An antibody Fv against the N-terminus of a carrier domain

A methionine sits at the very tip of this target, a carrier domain-containing protein from Hymenobacteraceae. It begins a short loop leading into a helix, and the starting antibody Fv held that loop between its heavy and light chains. Every structure and change in binding described here was computed, and none was measured in a lab.

Target: MHSYTNRLRYDVACLISDLKHIETFQLLRKPQLEQHGLELLDVVDIILEVEKKYGVEITDDLPVFTIHDFAHIIEVQSLRQAS

Starting Fv: VH: QVQLQQSGAELVKPGASVKLSCKASGYTFDFFYMYWVKQRPGQGLEWIGEILYEDGDINFNEKFKSKATLTVDKSSSTAYMQLSSLTSEDSAVYYCTRDDGKDYWGQGTLVTVSA VL: DIQMTQSPASLSVSVGETVTITCRASENVGLELAWYQQKQGKSPQLLVYAVNFLEDGVPSRFSGSGSGTQYSLKINSLQSEDFGSYYCQHASKFPYTFGGGTKLEIK

Folding the sequences together gives this model.
């Protein structure tokens, strides 16, 4: 049974895994980015790659503490662009 | 490759309970929900609920909250659904299903409630 | 609960025809709209997710569209293996619900 939010979390975990060399399943197990030793500059790198891949804009006022935060932003902003 | 193997068909009397199983084989990951879906003969699909293998977190369709009990056994990678106080309305095929980036469905378990 | 109203309930068509199946949601489901195919005696299989993305292995003659509360599945140049039942499904909020289904039969 399908949930697009669940696939987005998996896709974001894969993206971060490729970018920061953290195992995908570790990211899914511990979705808070802080738990993986990621610092502010690492999070900025992730933001830029997410914006590039999904064509979204992640402004400074949006929470980006977890993989779920990224998935939510992608879904909400992709909805604004869909019609 | 993940495969979902469900338990065999059940023929049961009204008022009884039945426990259905769904064993995941191949590579499985505890961080994905297992979903349960009901299909009555010649009718559509109904979402019953979902359970997360890792911590047993459950979300129900409120319609089924008093009918179904969802559990997991992480050591055997098996999810269970117990249906209680069976009536003819519970006669259906029951599927387990998950999505981890690819869609997987069990083969279904036929439950027939007959006096 | 979000009600998913699917039409038509059944359709008789010939191989090579183009078919459109519609799904109306009682409230906005955004991108959380999927389409399933179920062949006789088989489990459902995901065809389309997030309105218009094809699941791997699904032929390009299938396409999804829509937004808000109105969604469609289109099958161009119908093939003999496409007969069966089709369901829309949302995952916008609990409970997730399916459309009533469309049975696609050979004419």
């Amino acid at each position: 049974m399908h949930s697009y939010t669940n696939r987005l979390r998996y896709d974001v975990a894969c993206l971060i895994s490729d970018l920061k060399h953290i195992e995908t399943f570790q990211l899914l197990r511990k979705p808070q980015l802080e738990q993986h030793g990621l610092e502010l500059l690492d999070v900025v790198d992730i933001i830029l790659e997410v914006e590039k891949k999904y064509g979204v804009e992640i402004t400074d006022d949006l929470p980006v503490f977890t993989i779920h935060d990224f998935a939510h932003i992608i879904e909400v902003q992709s909805l604004r662009q869909a019609s | 490759q993940v495969q979902l193997q469900q338990s065999g068909a059940e023929l049961v009397k009204p008022g009884a309970s039945v426990k259905l199983s769904c064993k995941a084989s191949g590579y499985t990951f505890d961080f994905f929900y297992m979903y349960w879906v009901k299909q009555r003969p010649g009718q559509g699909l109904e979402w019953i609920g979902e359970i997360l293998y890792e911590d047993g977190d459950i979300n129900f369709n409120e319609k089924f909250k008093s009918k179904a009990t969802l559990t997991v056994d992480k050591s055997s990678s098996t999810a269970y659904m117990q249906l209680s106080s069976l009536t003819s309305e519970d006669s259906a095929v029951y599927y387990c299903t998950r999505d981890d980036g690819k869609d997987y469905w069990g083969q279904g378990t036929l439950v027939t409630v007959s006096a | 609960d979000i009600q998913m109203t699917q039409s038509p309930a059944s359709l008789s068509v010939s191989v090579g025809e183009t078919v459109t199946i519609t799904c109306r949601a009682s409230e906005n489901v955004g991108l959380e709209l999927a389409w399933y195919q179920q062949k006789q005696g088989k489990s459902p299989q995901l065809l389309v997710y997030a309105v218009n993305f094809l699941e791997d292995g699904v032929p390009s003659r299938f396409s999804g569209s829509g937004s808000g509360t109105q969604y469609s599945l289109k099958i161009n140049s119908l093939q003999s293996e496409d007969f069966g039942s089709y369901y829309c499904q949302h995952a916008s909020k609990f409970p997730y619900t399916f459309g009533g289904g469309t049975k696609l039969e050979i004419k």

Binder residues carry H: or L: for the heavy or light chain, numbered sequentially along each, and target residues have no prefix. Each design was made from the best one so far, called the parent.

The H:Y35M variant was predicted to be a weaker binder than the parent. The CDR-H1 tyrosine had packed against M1 and hydrogen-bonded to N6. Methionine is a poor hydrogen-bonding partner, which may have mattered beside a polar chain end, but the variant had no reliable pose to check.

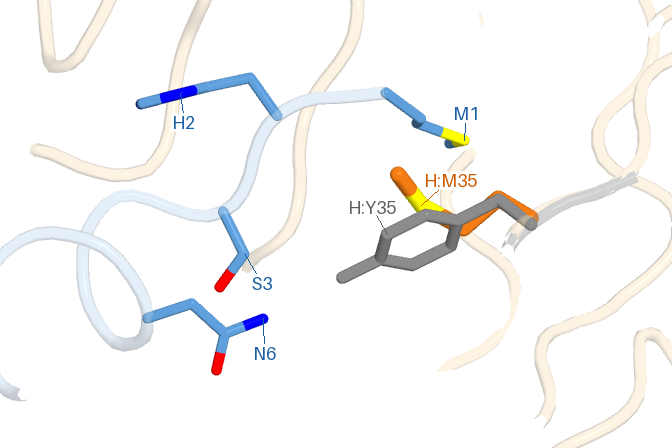
H:Y35M overlaid on the parent's pose near M1 and N6, with the old side chain gray, the new one orange and target residues blue. Each close-up shows one of several predicted models, with close polar atoms joined by dashes; a bond that most other predictions lack is treated as absent in the text.

With L:L31A and L:E32N in CDR-L1, the modelled complex was likely far looser. The leucine had rested against Y4, S78 and L79, while the glutamate hydrogen-bonded to the backbone of Y4 and T5 and to the T5 side chain. Both replacements shortened a contacting residue, and no dependable pose remained.

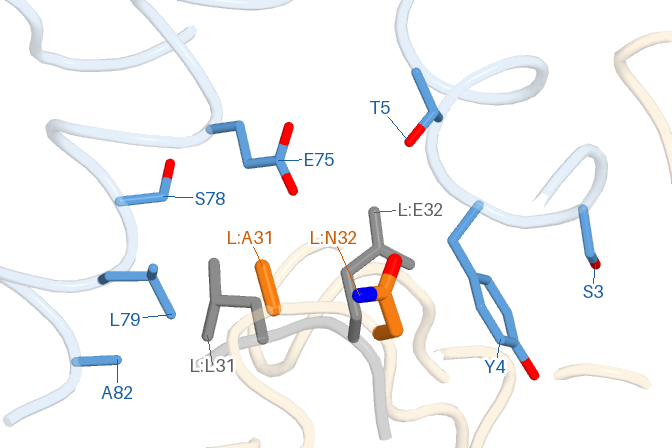
L:L31A and L:E32N near Y4, T5, S78 and L79.

Following H:T97I in CDR-H3, the complex was predicted to be less stable. Threonine had packed on M1 and hydrogen-bonded to its backbone. Isoleucine is larger and lacks the hydroxyl, so crowding or lost polarity may have hurt, though its placement was uncertain.

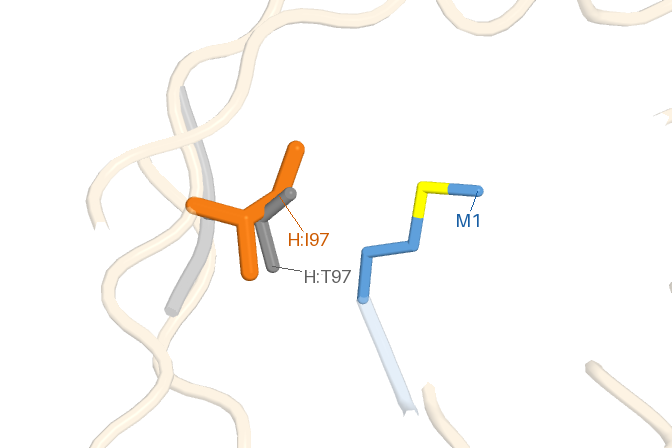
H:T97I beside M1, overlaid on the parent's pose.

The variant with H:Y27D, H:D100N and L:Y96N was computed to bind far more weakly and could not be placed with confidence. H:Y27 had lain against F25 and L:Y96 against M1, while H:D100 only grazed Y10. Stripping aromatic rings from hydrophobic partners was a plausible cause.

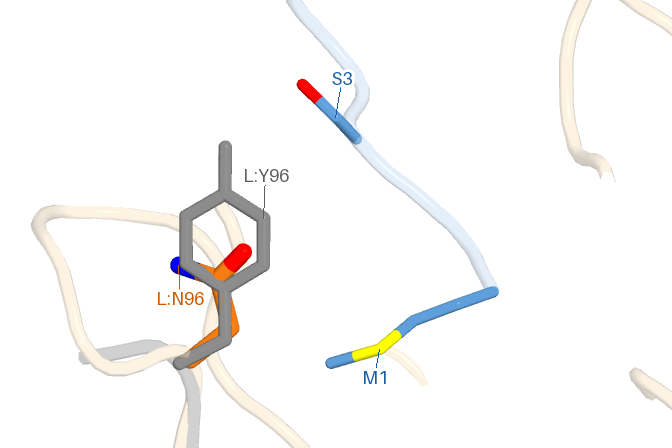
L:Y96N near M1 and S3, overlaid on the parent's pose.

The complex bearing H:Y35E and L:Y49D was likely far looser in the prediction. Acids took the place of the ring beside M1 and of a framework ring that had covered H2, Y4 and R7. Without a trustworthy pose, their effects could not be separated.

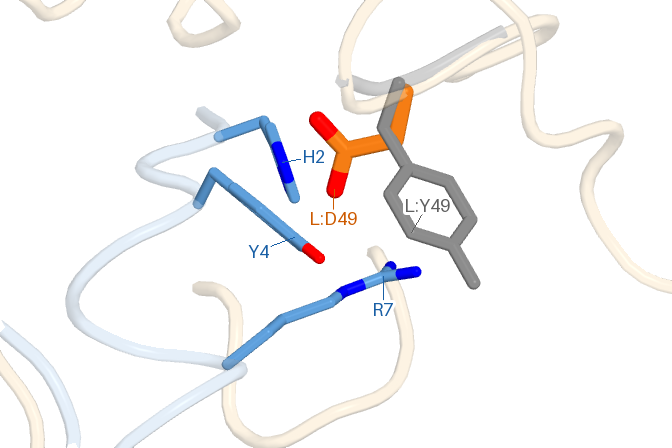
L:Y49D near H2, Y4 and R7, overlaid on the parent's pose.

Following L:F53K in CDR-L2, the modelled complex was more stable. Both phenylalanine and lysine merely brushed Y4, so the contacts did not explain the gain. Lysine may simply suit the edge of an interface better than a hydrophobic ring. This design became the parent.

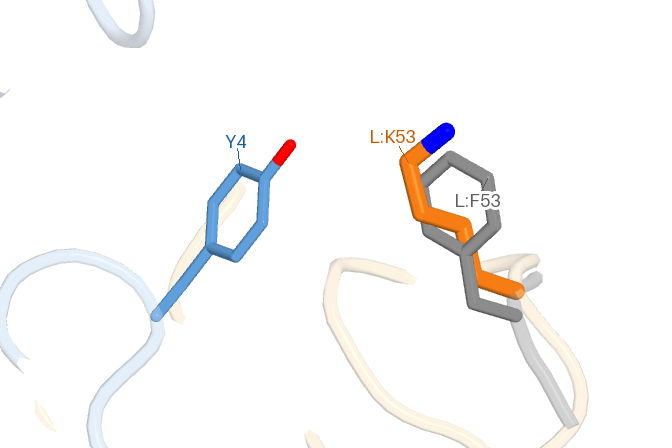
L:F53K beside Y4.

The variant with H:Y35D and H:D99E was a stronger predicted binder. H:D35 gave up the hydrogen bond to N6 but made one to the M1 backbone, and a short acid could complement the positive charge of a free N-terminus. H:E99, in CDR-H3, kept the hydrogen bond to H2 and the salt bridge with R7.

Around them, H:W105 met M1, H:F29 met L28 and the H:G101 backbone bonded to R7, while H:T97 and L:Y36 lost their hydrogen bonds to the target's backbone. Neither replacement could be credited alone, and both were carried forward.

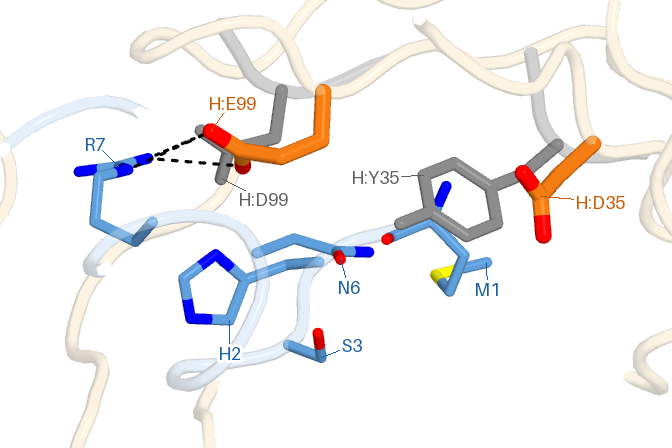
H:Y35D and H:D99E near M1, H2, N6 and R7.

With L:Y96W in CDR-L3, the computed complex was likely no different from the parent's. Tryptophan packed on M1 as tyrosine had, and H:F32 picked up a contact with N6. The position apparently had room for either ring, and the parent kept its tyrosine.

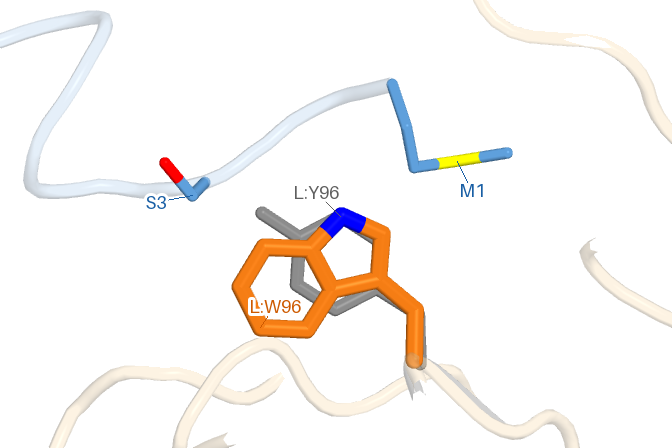
L:Y96W beside M1 and S3.

Following H:F31Y, L:E32N and L:K53R, the complex was predicted to be far less stable, with no convincing pose. The replacements at H:31, against F25, L28 and R29, and at L:53, now against Y4, were chemically mild. Suspicion fell on L:E32N, which again disturbed the hydrogen-bonding partner of Y4 and T5.

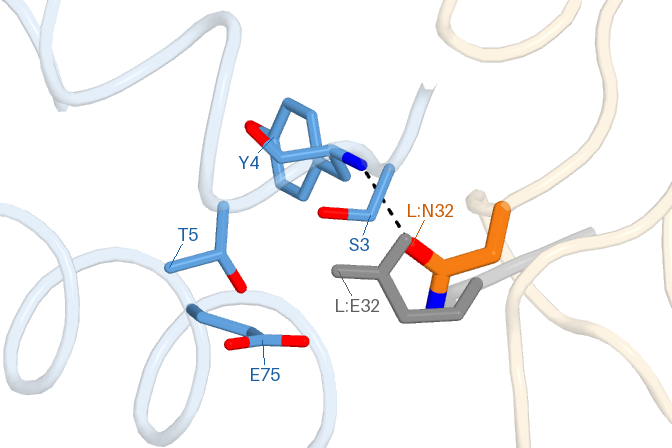
L:E32N near S3, Y4, T5 and E75.

The variant combining H:F31Q, L:L31K and L:E55N was expected to bind far more weakly. It put polar side chains against the F25 and L28 patch and beside Y4 and L79, and removed the acid from the L:E55 salt bridge with R7. Any of these could have contributed, and the pose was unresolved.

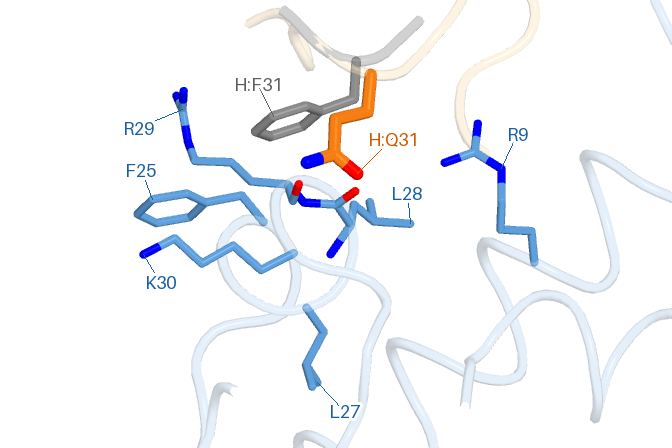
H:F31Q near F25, L28 and R29, overlaid on the parent's pose.

With L:E32N alone, the predicted complex was likely far looser and had no reliable pose. The glutamate had sat close to the like-charged E75, so a neutral replacement might have seemed helpful. Its hydrogen bonds probably mattered more: Y4 and T5 lie at the start of a helix, where exposed backbone NH groups welcome a carboxylate. This replacement may also explain much of the loss in the earlier designs that contained it.

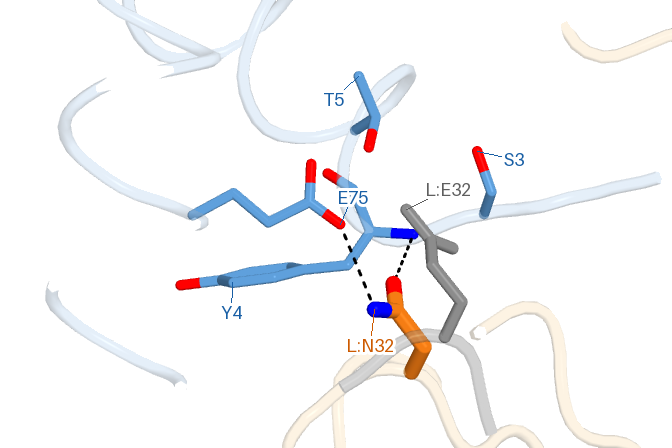
L:E32N on its own, near Y4, T5 and E75.

Following L:E32S, L:Y49S and L:Q89E, the modelled complex was far less stable, and the binder sat differently on the target. L:S32 bonded to D69 instead of Y4 and T5, and L:S49 bonded to S3 instead of covering H2, Y4 and R7. In CDR-L3, L:E89 bonded to the backbone of M1 rather than H2. The new hydrogen bonds apparently did not make up for the original arrangement.

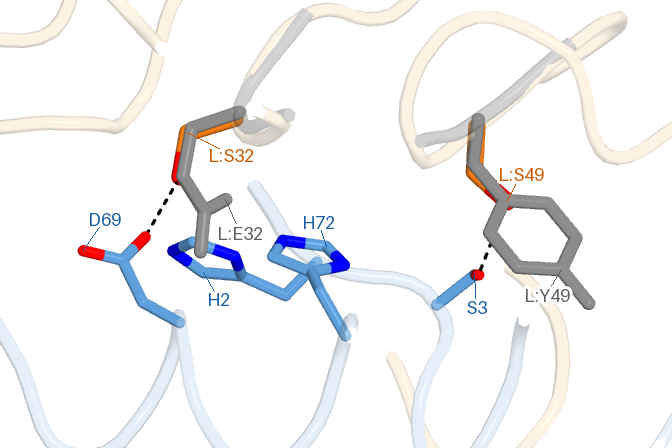
L:E32S and L:Y49S near H2, S3 and D69, with the parent overlaid on the variant's pose.

The variant with H:F31Y, H:F32M and L:A91S was predicted to bind more strongly. H:Y31 kept the ring against F25, L28 and R29, and L:S91 stayed against S3. H:M32 left Y10 and only skimmed L28. Elsewhere, H:E99 gained packing on R7, while H:F29 lost L28 and L:E32 lost S3. These shifts offered no clear reason for the gain, and all three replacements passed into the parent.

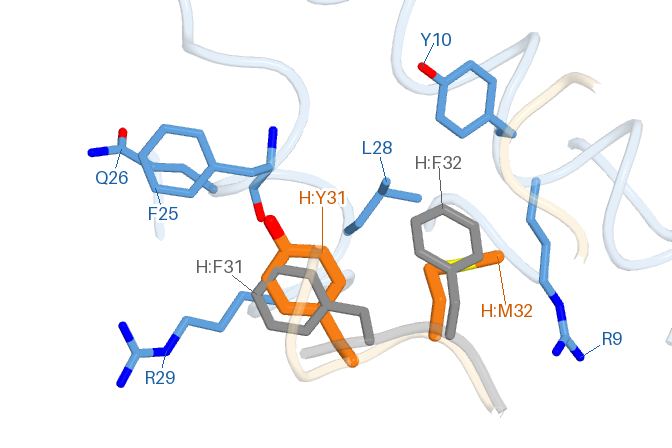
H:F31Y and H:F32M near Y10, F25, L28 and R29.

The complex bearing H:E54H, H:D100Y and L:Y49S was likely looser, as computed. H:H54, in CDR-H2, lost the glutamate's salt bridge with R29, and L:S49 traded packing on H2 and Y4 for a hydrogen bond to H2. H:E99 also lost its packing on R7. H:Y100 did reach Y10, but seemingly could not offset those losses.

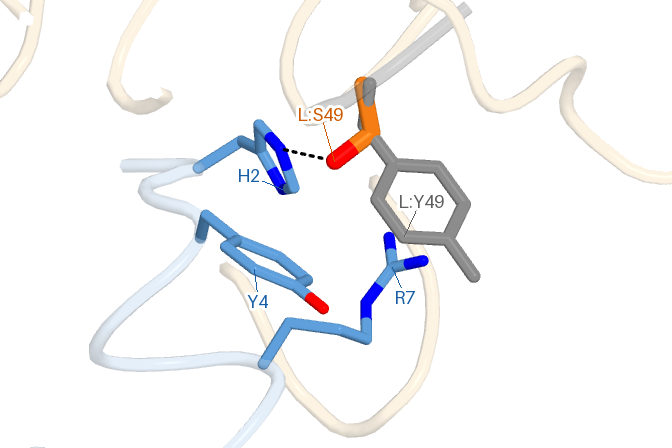
L:Y49S near H2, Y4 and R7.

Following H:D100G, L:Y49S and L:Y96F, the predicted complex was far less stable and its pose uncertain. The ring over H2 and Y4 was gone again, glycine may have made CDR-H3 floppier near Y10, and the ring beside M1 lost its hydroxyl. The design could not show which mattered most.

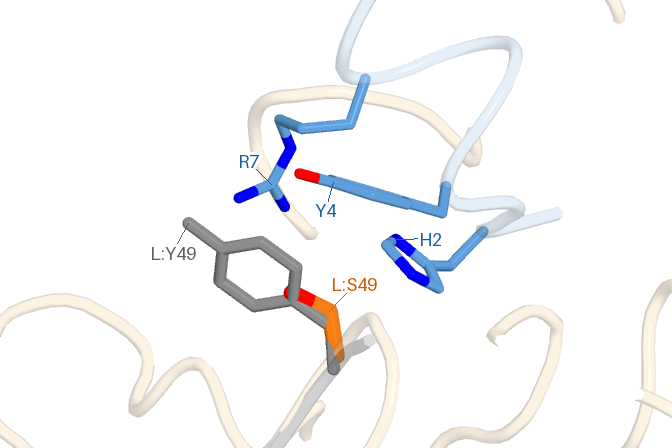
L:Y49S near H2 and Y4, overlaid on the parent's pose.

The variant with H:E99D, H:D103E and L:L31I was a far weaker predicted binder. H:D99 still bonded to H2 and R7, L:I31 kept the leucine's partners, and H:E103 newly packed on M1 and H2 and bonded to the H2 backbone. H:W105 lost M1 and L:E32 lost its packing on E75, but contacts were gained elsewhere too, so they did not explain a drop this large.

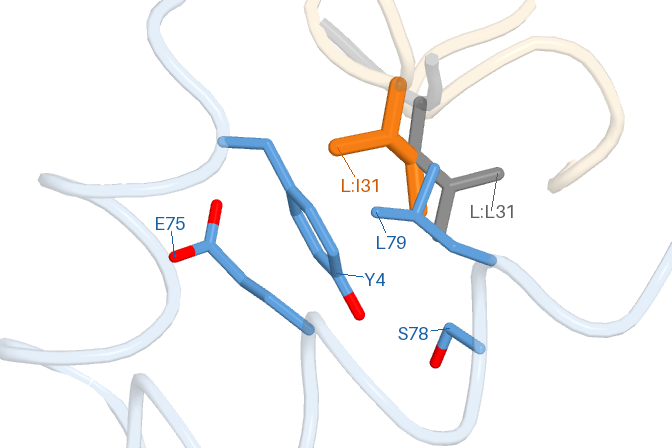
L:L31I near Y4, S78 and L79.

The best design overall carried H:F31Y, H:F32M, H:Y35D, H:D99E, L:F53K and L:A91S. It had a confidently modelled interface and was predicted to bind far better than the starting Fv.

Final Fv: VH: QVQLQQSGAELVKPGASVKLSCKASGYTFDYMYMDWVKQRPGQGLEWIGEILYEDGDINFNEKFKSKATLTVDKSSSTAYMQLSSLTSEDSAVYYCTREDGKDYWGQGTLVTVSA VL: DIQMTQSPASLSVSVGETVTITCRASENVGLELAWYQQKQGKSPQLLVYAVNKLEDGVPSRFSGSGSGTQYSLKINSLQSEDFGSYYCQHSSKFPYTFGGGTKLEIK

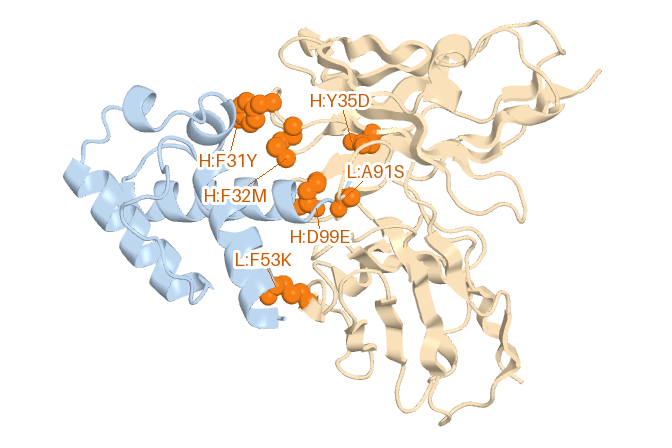
The final complex, with the target pale blue, the binder pale orange and side chains that differ from the start as orange spheres.

For this target, the predictions favor enclosing M1 with aromatics at H:W47, H:W105, L:Y96 and L:F98, with threonine at H:97 and an aspartate at H:35 to meet its backbone. They favor glutamate at L:32 for the start of the helix, the clearest single requirement, despite nearby E75. The best design also offered acids to R7 from H:E99 and L:E55 and to R29 from H:E54, an aromatic ring at H:31 for F25 and L28, and L:L31 and L:Y49 around Y4, although these were only ever changed in combination.

At the edge, lysine was favored over phenylalanine at L:53. The predictions argue against asparagine at L:32, isoleucine at H:97 and methionine at H:35, and more tentatively against shrinking L:Y49, neutralizing the salt bridges or giving up the rings that rest on M1, F25 and L28.